# Mutations at the interface between a minibinder and ribosomal protein uL29

A phenylalanine projects from a helix near the middle of the binding site on bacterial uL29, a protein of the large ribosomal subunit. Leucines and a valine lie nearby, bordered by arginines, lysines and a glutamate. An 81-residue helical minibinder against this site was mutated in successive trials, each made from and compared with the best design so far, called the incumbent. All structures and outcomes came from computer prediction, not from experiments.

Target sequence: MKIKEVRDLGVDELKQKNSELVEELFRLRLRHASEKVESTAILSSLRKDIARIKTVLKEKEAAN

Starting binder sequence: SRKEEREAARKALKDIREKVKNGKIEEALEMLKDFLGKVMGVPEDKQEVLVKEFKDNLDGEQLAEVLFYLIEDMKGIIPDQ

Predicted starting complex, target first:
């Protein structure tokens, strides 16, 4: 997701999406460790999306 | 305060990594759950499910390896600026 798309979401939607992406990150790492399958592009995209969501949540919680 | 929060988060990850390095895996997992709630905003019930899945599916060496990977992932998520 682009930062512009993240900014269009509400706080509750962002919190839900954040939780889903963190859970996906954990499950990918579990699969990678147990099955030795690499998914580097997906991991990179996932980390970037989580970081973007956290940034926007901080902005919205600062009472813009 | 936001700079202080980022510094505290990075310190927490460093502390978790030290626990893993020293073989204190259960302590590291408890600290990880706390980090997930306080820093990453993950509900407690999901924290418990994720940790249980790791413990149920990985042996001690695999679990340490996964924790090192996750710590690096979360470091990359927390902004430096």

In the starting model, binder residues L32, L36, L50, F54 and L70 surrounded that phenylalanine, the target's F26. The binder's third helix met target E23, R27 and L30, while its fourth ran from target A33 past R29 to R47, I50 and A51.

## Helices 1 and 4

Trial 1 combined V20L in the binder's first helix with G76I in its fourth. Neither original residue had a steady contact with the target. The variant ranked higher and became the incumbent. L20 still made no lasting contact, but I76 packed against target R47 and I50. Binder L58 also gained contacts with target A33 and S34, while polar contacts with target N18, K54 and K58 were lost. Replacing a helical glycine with a hydrophobic side chain plausibly added useful packing, although a contribution from L20 could not be excluded.

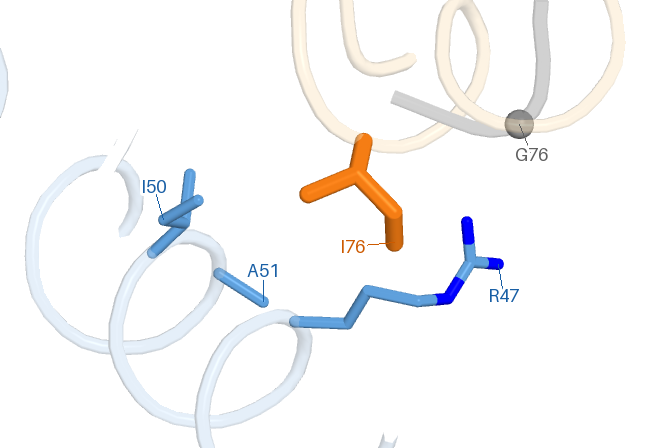
G76I beside target R47, I50 and A51, with the old binder overlaid on the new pose, the old residue in gray, the new one in orange and target residues in blue. The close-ups each come from a single predicted structure, whose polar contacts are dashed; the discussion ignores those that don't recur across predictions.

Trial 2 introduced Y69P in helix 4, where the tyrosine had rested against target R29. Predicted binding was weaker. The proline still touched R29, but binder Q62 lost its packing and hydrogen bond with target A33. Proline cannot donate a backbone hydrogen bond, so it probably distorted the helix that carried both residues.

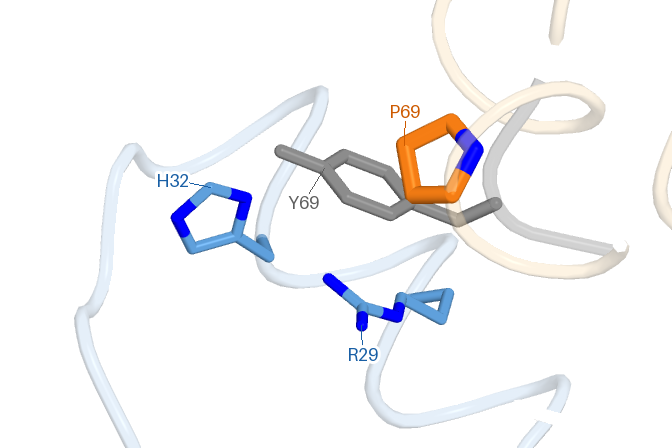
Y69P with target R29 and H32.

In trial 3, D73E lengthened an aspartate that packed on target L25 and formed salt bridges with target R29 and R47. The result was a much poorer predicted binder. The glutamate kept the salt bridges and lost the L25 contact, a modest change that did not readily account for so large a drop. The extra methylene may have fitted badly between the arginines.

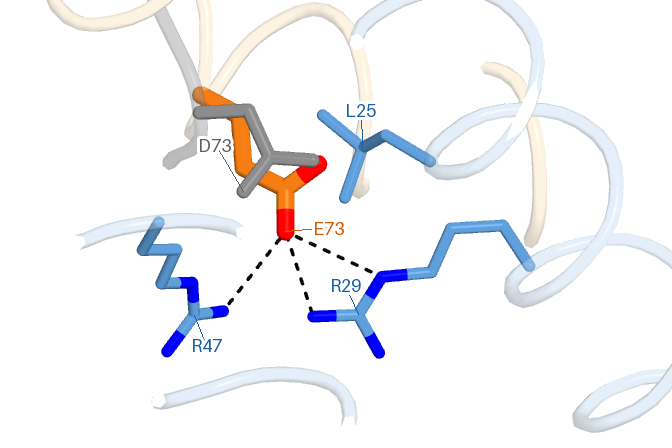
D73E among target L25, R29 and R47.

Trial 4 made R10I in helix 1, at a position with no persistent target contact. This design was a better predicted binder and replaced the incumbent, so later trials carried R10I, V20L and G76I. I10 did not engage the target either. Elsewhere on its helix, however, R2 gained a hydrogen bond to target T55, and E5 gained salt bridges with target K54 and K58, while some contacts near the binder's C-terminus disappeared. The effect appeared indirect: isoleucine may have repositioned helix 1, or removing a positive charge may have eased its approach to the target's lysines.

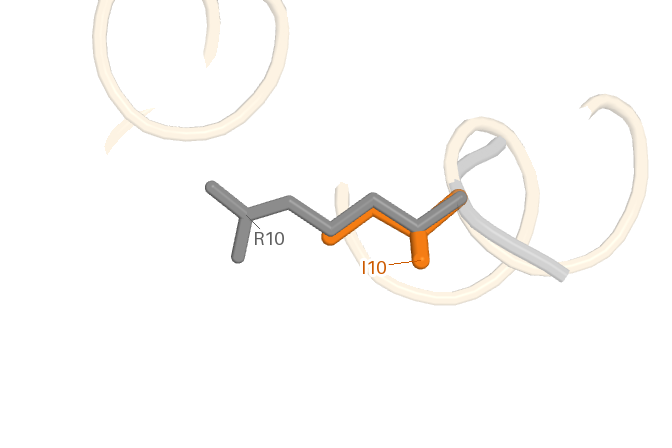
R10I, with the old binder overlaid on the new pose and no target residue near enough to draw.

## The central hydrophobic patch and its border

Trial 5 paired L50N with L70F. Binder L50 had lain against target E23, F26 and R27, and binder L70 against F26. The variant ranked far lower, and no reliable binding pose emerged. Asparagine may have been too polar for the surface around F26, or the added phenylalanine too bulky for it; the trial did not separate the two.

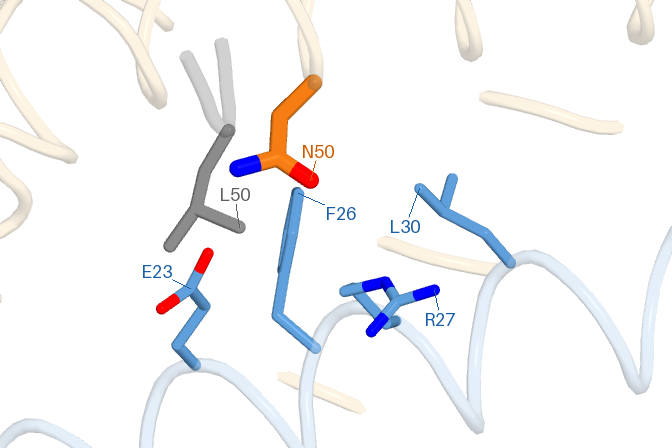
L50N with target E23, F26, R27 and L30.

Y69F, in trial 6, removed the hydroxyl from the binder tyrosine that lay along target R29. Predicted binding was essentially unchanged, and the incumbent was kept. The phenylalanine packed on R29 and also reached target H32. The hydroxyl therefore seemed dispensable, since either ring could cover the arginine side chain without disturbing the helix.

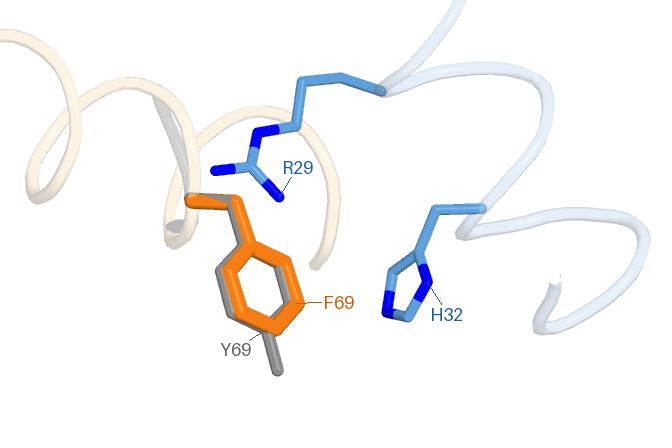
Y69F beside target R29 and H32.

## The end of helix 2 and the start of helix 3

Trial 7 combined M40F and G41D. Binder M40 had packed on target V22 and made a backbone hydrogen bond to target N18, which binder G41 only grazed. The pair ranked lower. F40 preserved the methionine's contacts and added target I50 and K54, whereas D41 had no steady partner. Packing shifted in the center, where binder L50 lost target F26. The larger ring may have displaced the binder, or the loop may have needed glycine's flexibility.

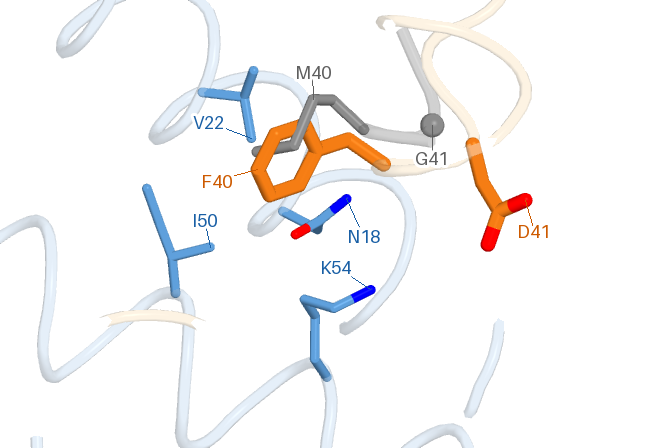
M40F and G41D with target N18, V22, I50 and K54.

Trial 8 reversed a charge with K46D, at a helix 3 lysine that packed against target E23 and formed a salt bridge with it. Predicted binding became much weaker. The aspartate remained against E23, placing negative charges side by side, and helix 1 lost its polar contacts with target K54, T55 and K58. Repulsion from E23 was the likely cause.

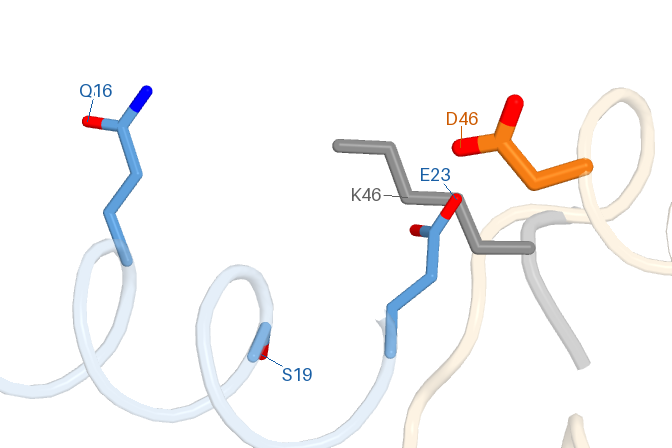
K46D near target Q16, S19 and E23.

## The ends of helices 4 and 2

Trial 9 changed both ends of helix 4 with Q62N and I76F. Binder Q62 had packed on target A33 and hydrogen-bonded to its backbone, and binder I76 had leaned on target R47. This variant was a poorer predicted binder. Both new residues retained the packing, but N62 lacked the hydrogen bond. The shorter amide probably could not reach the backbone, though the bulk of F76 may also have mattered.

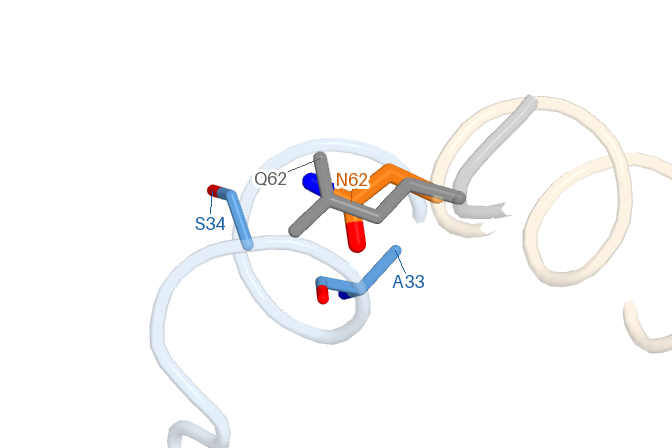
Q62N beside target A33 and S34.

In trial 10, V39I enlarged a helix 2 residue whose contact was a backbone hydrogen bond to target K54. The design ranked about level with the incumbent and was not retained. The hydrogen bond persisted, as expected for an interaction that did not use the binder's side chain.

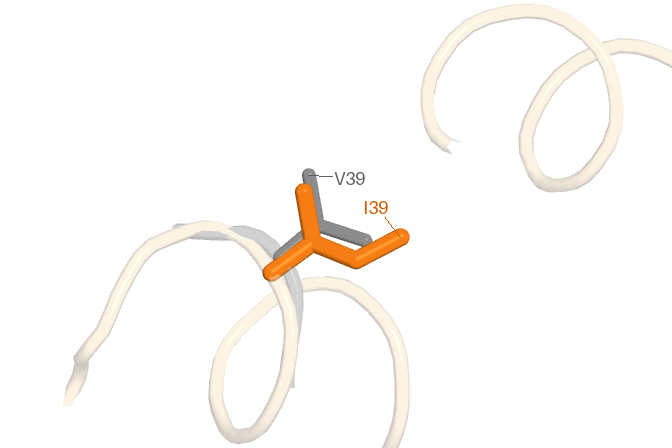
V39I, with no target residue close enough to be shown.

## Helix 3 and the following loop

Trial 11 introduced F54K and Q62I. Binder F54 had covered target F26 and L30, while binder Q62 had supplied packing and a hydrogen bond at target A33. The design ranked far below the incumbent. The new lysine made no steady target contact, and I62 packed on target S34 without the hydrogen bond. Stripping nonpolar cover from F26 and L30 was a plausible cause, but either mutation could have contributed.

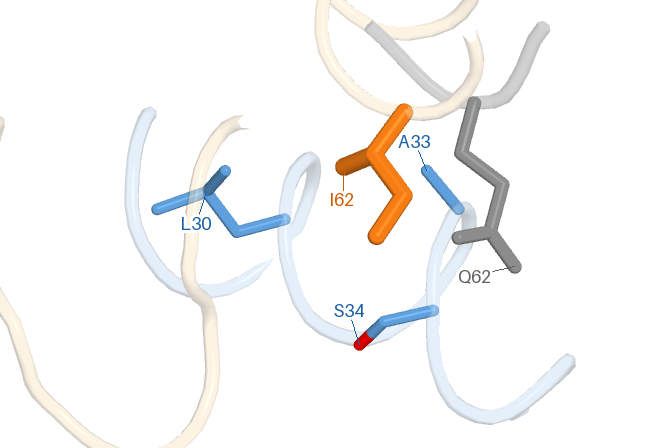
Q62I with target L30, A33 and S34.

Trial 12 combined P43H with L50R. The binder's loop proline had only brushed target S19, and its leucine had packed on target E23, F26 and R27. Predicted binding weakened. H43 made only glancing contact with target Q16 and S19. R50 kept the leucine's packing partners and formed a salt bridge with E23, but it also brought positive charge close to R27. Binder K46 and E53 lost their salt bridges to E23 and R27, respectively. The arginine may thus have disrupted existing charge pairs, although its effect was not isolated from that of P43H.

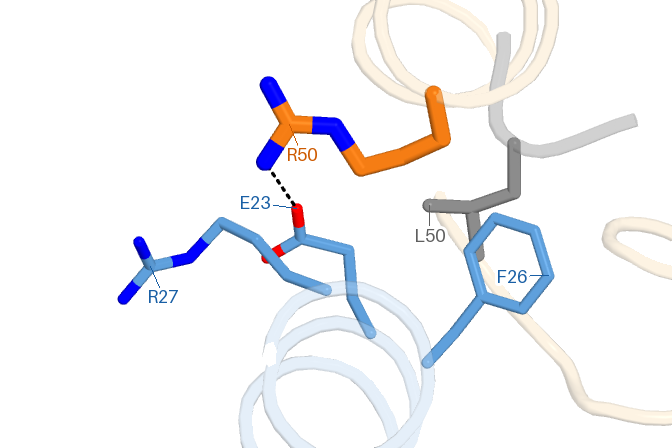
L50R against target E23, F26 and R27.

Trial 13 made L58F in the binder loop after helix 3, where the leucine contacted target A33 and S34. It ranked lower. The phenylalanine touched S34 and target L30 but not A33, and binder Q62 lost both its packing and its hydrogen bond there. The ring was probably too large to share this corner with Q62.

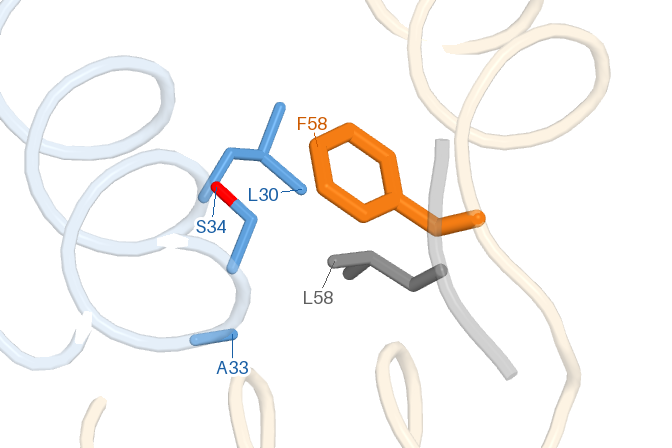
L58F near target L30, A33 and S34.

## The arginine pair and the surface around L30

In trial 14, D73N replaced the binder aspartate that packed on target L25 and R47 and formed salt bridges with R29 and R47. Predicted binding was far weaker, and the variant could not be placed on the target with confidence. Asparagine is nearly the same size as aspartate but neutral, which suggested that the arginines needed a negative partner. Together with D73E, this implied that both charge and length mattered.

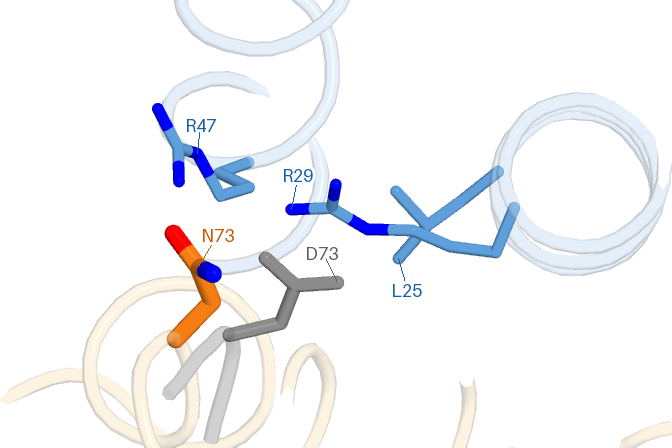
D73N overlaid on the earlier design's pose, with target L25, R29 and R47.

Trial 15 paired F54D with V66H. Binder F54 had packed on target F26 and L30, and binder V66 on target R29 and L30. The variant was a far poorer predicted binder, with no dependable pose. Both mutations put polar groups where hydrophobic side chains had enclosed L30, and burying them would probably have been costly. Their separate effects remained unknown.

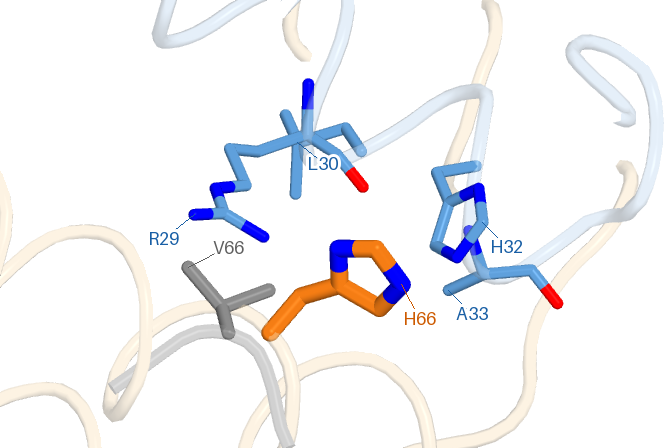
V66H with target R29, L30, H32 and A33.

Trial 16 made F54L alone, again replacing the binder ring that lay on target F26 and L30. There was no appreciable change in rank, and the incumbent stayed. The leucine kept L30 but no longer reached F26, and binder N57 and L58 gained contacts with L30. Given the lysine and aspartate variants, the position seemed to need hydrophobic character more than an aromatic ring.

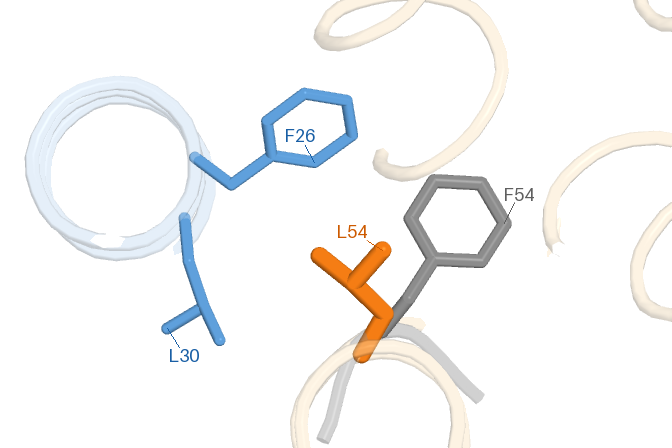
F54L beside target F26 and L30.

## Peripheral salt bridges

Trial 17 combined K46L and E65Y. Binder K46 had formed a salt bridge with target E23, while binder E65 had formed one with target K36 and packed on A33. Predicted binding held roughly steady, so neither mutation was carried forward. L46 still packed on E23 and Y65 on A33, without the salt bridges. These charge pairs apparently added little that packing could not replace, which supported repulsion as the explanation for K46D.

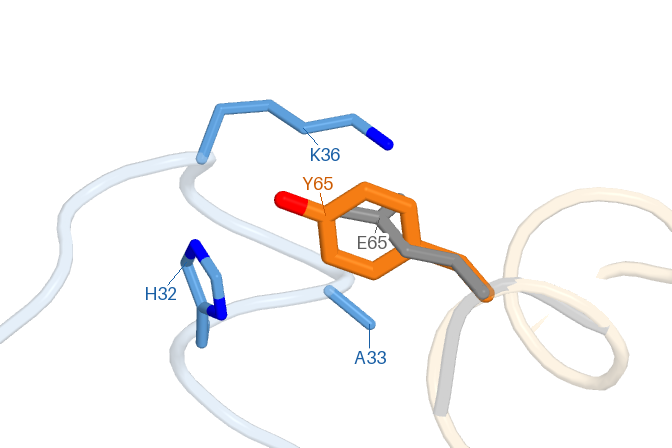
E65Y with target H32, A33 and K36.

Trial 18 introduced K46G and V49R in helix 3. The binder lysine had paired with target E23, and the valine had made only slight contact with target R27. The variant ranked about the same as the incumbent, which was retained. G46 hardly reached E23, but R49 formed a salt bridge with it while lying near the like charge of R27. The arginine may have taken over the lysine's role from the next helical turn.

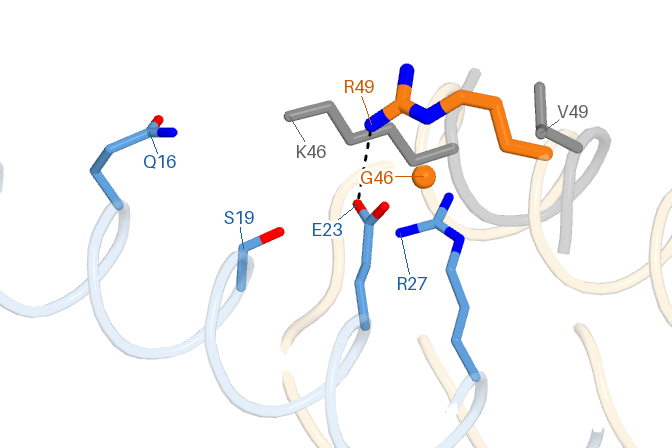
K46G and V49R with target Q16, S19, E23 and R27.

## The final design and what the site favored

The best design came from trial 4 and differed from the start by R10I, V20L and G76I. It ranked far higher than the starting binder, and its interface was predicted with confidence.

Final binder sequence: SRKEEREAAIKALKDIREKLKNGKIEEALEMLKDFLGKVMGVPEDKQEVLVKEFKDNLDGEQLAEVLFYLIEDMKIIIPDQ

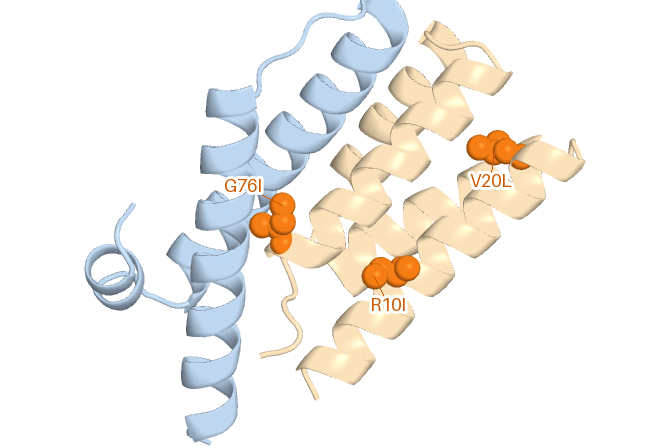
The whole final complex, with the target in pale blue, the binder in pale orange and side chains that differ from the start as orange spheres.

The predictions favored hydrophobic cover for target F26 and L30, supplied by binder L32, L36, L50, F54, V66 and L70. Leucine was tolerated at binder position 54, but every variant with a polar or charged replacement at 50, 54 or 66 ranked lower, always in combination with another mutation. The clearest single requirement was aspartate at binder position 73, between target R29 and R47, where neither a longer acid nor a neutral amide could substitute.

Around this center, the models favored leucine over phenylalanine at binder position 58 and an aromatic ring over proline at 69. Glutamine at 62, which reached the backbone of target A33, and isoleucine at 76, against target R47, were also preferred, on evidence from paired mutations. Isoleucine at binder position 10 helped without touching the target. The salt bridges from binder positions 46 and 65 appeared replaceable. The changes to avoid were an acid at binder position 46 facing target E23, proline within helix 4, polar groups in the central patch, and any departure from the size and charge of binder D73.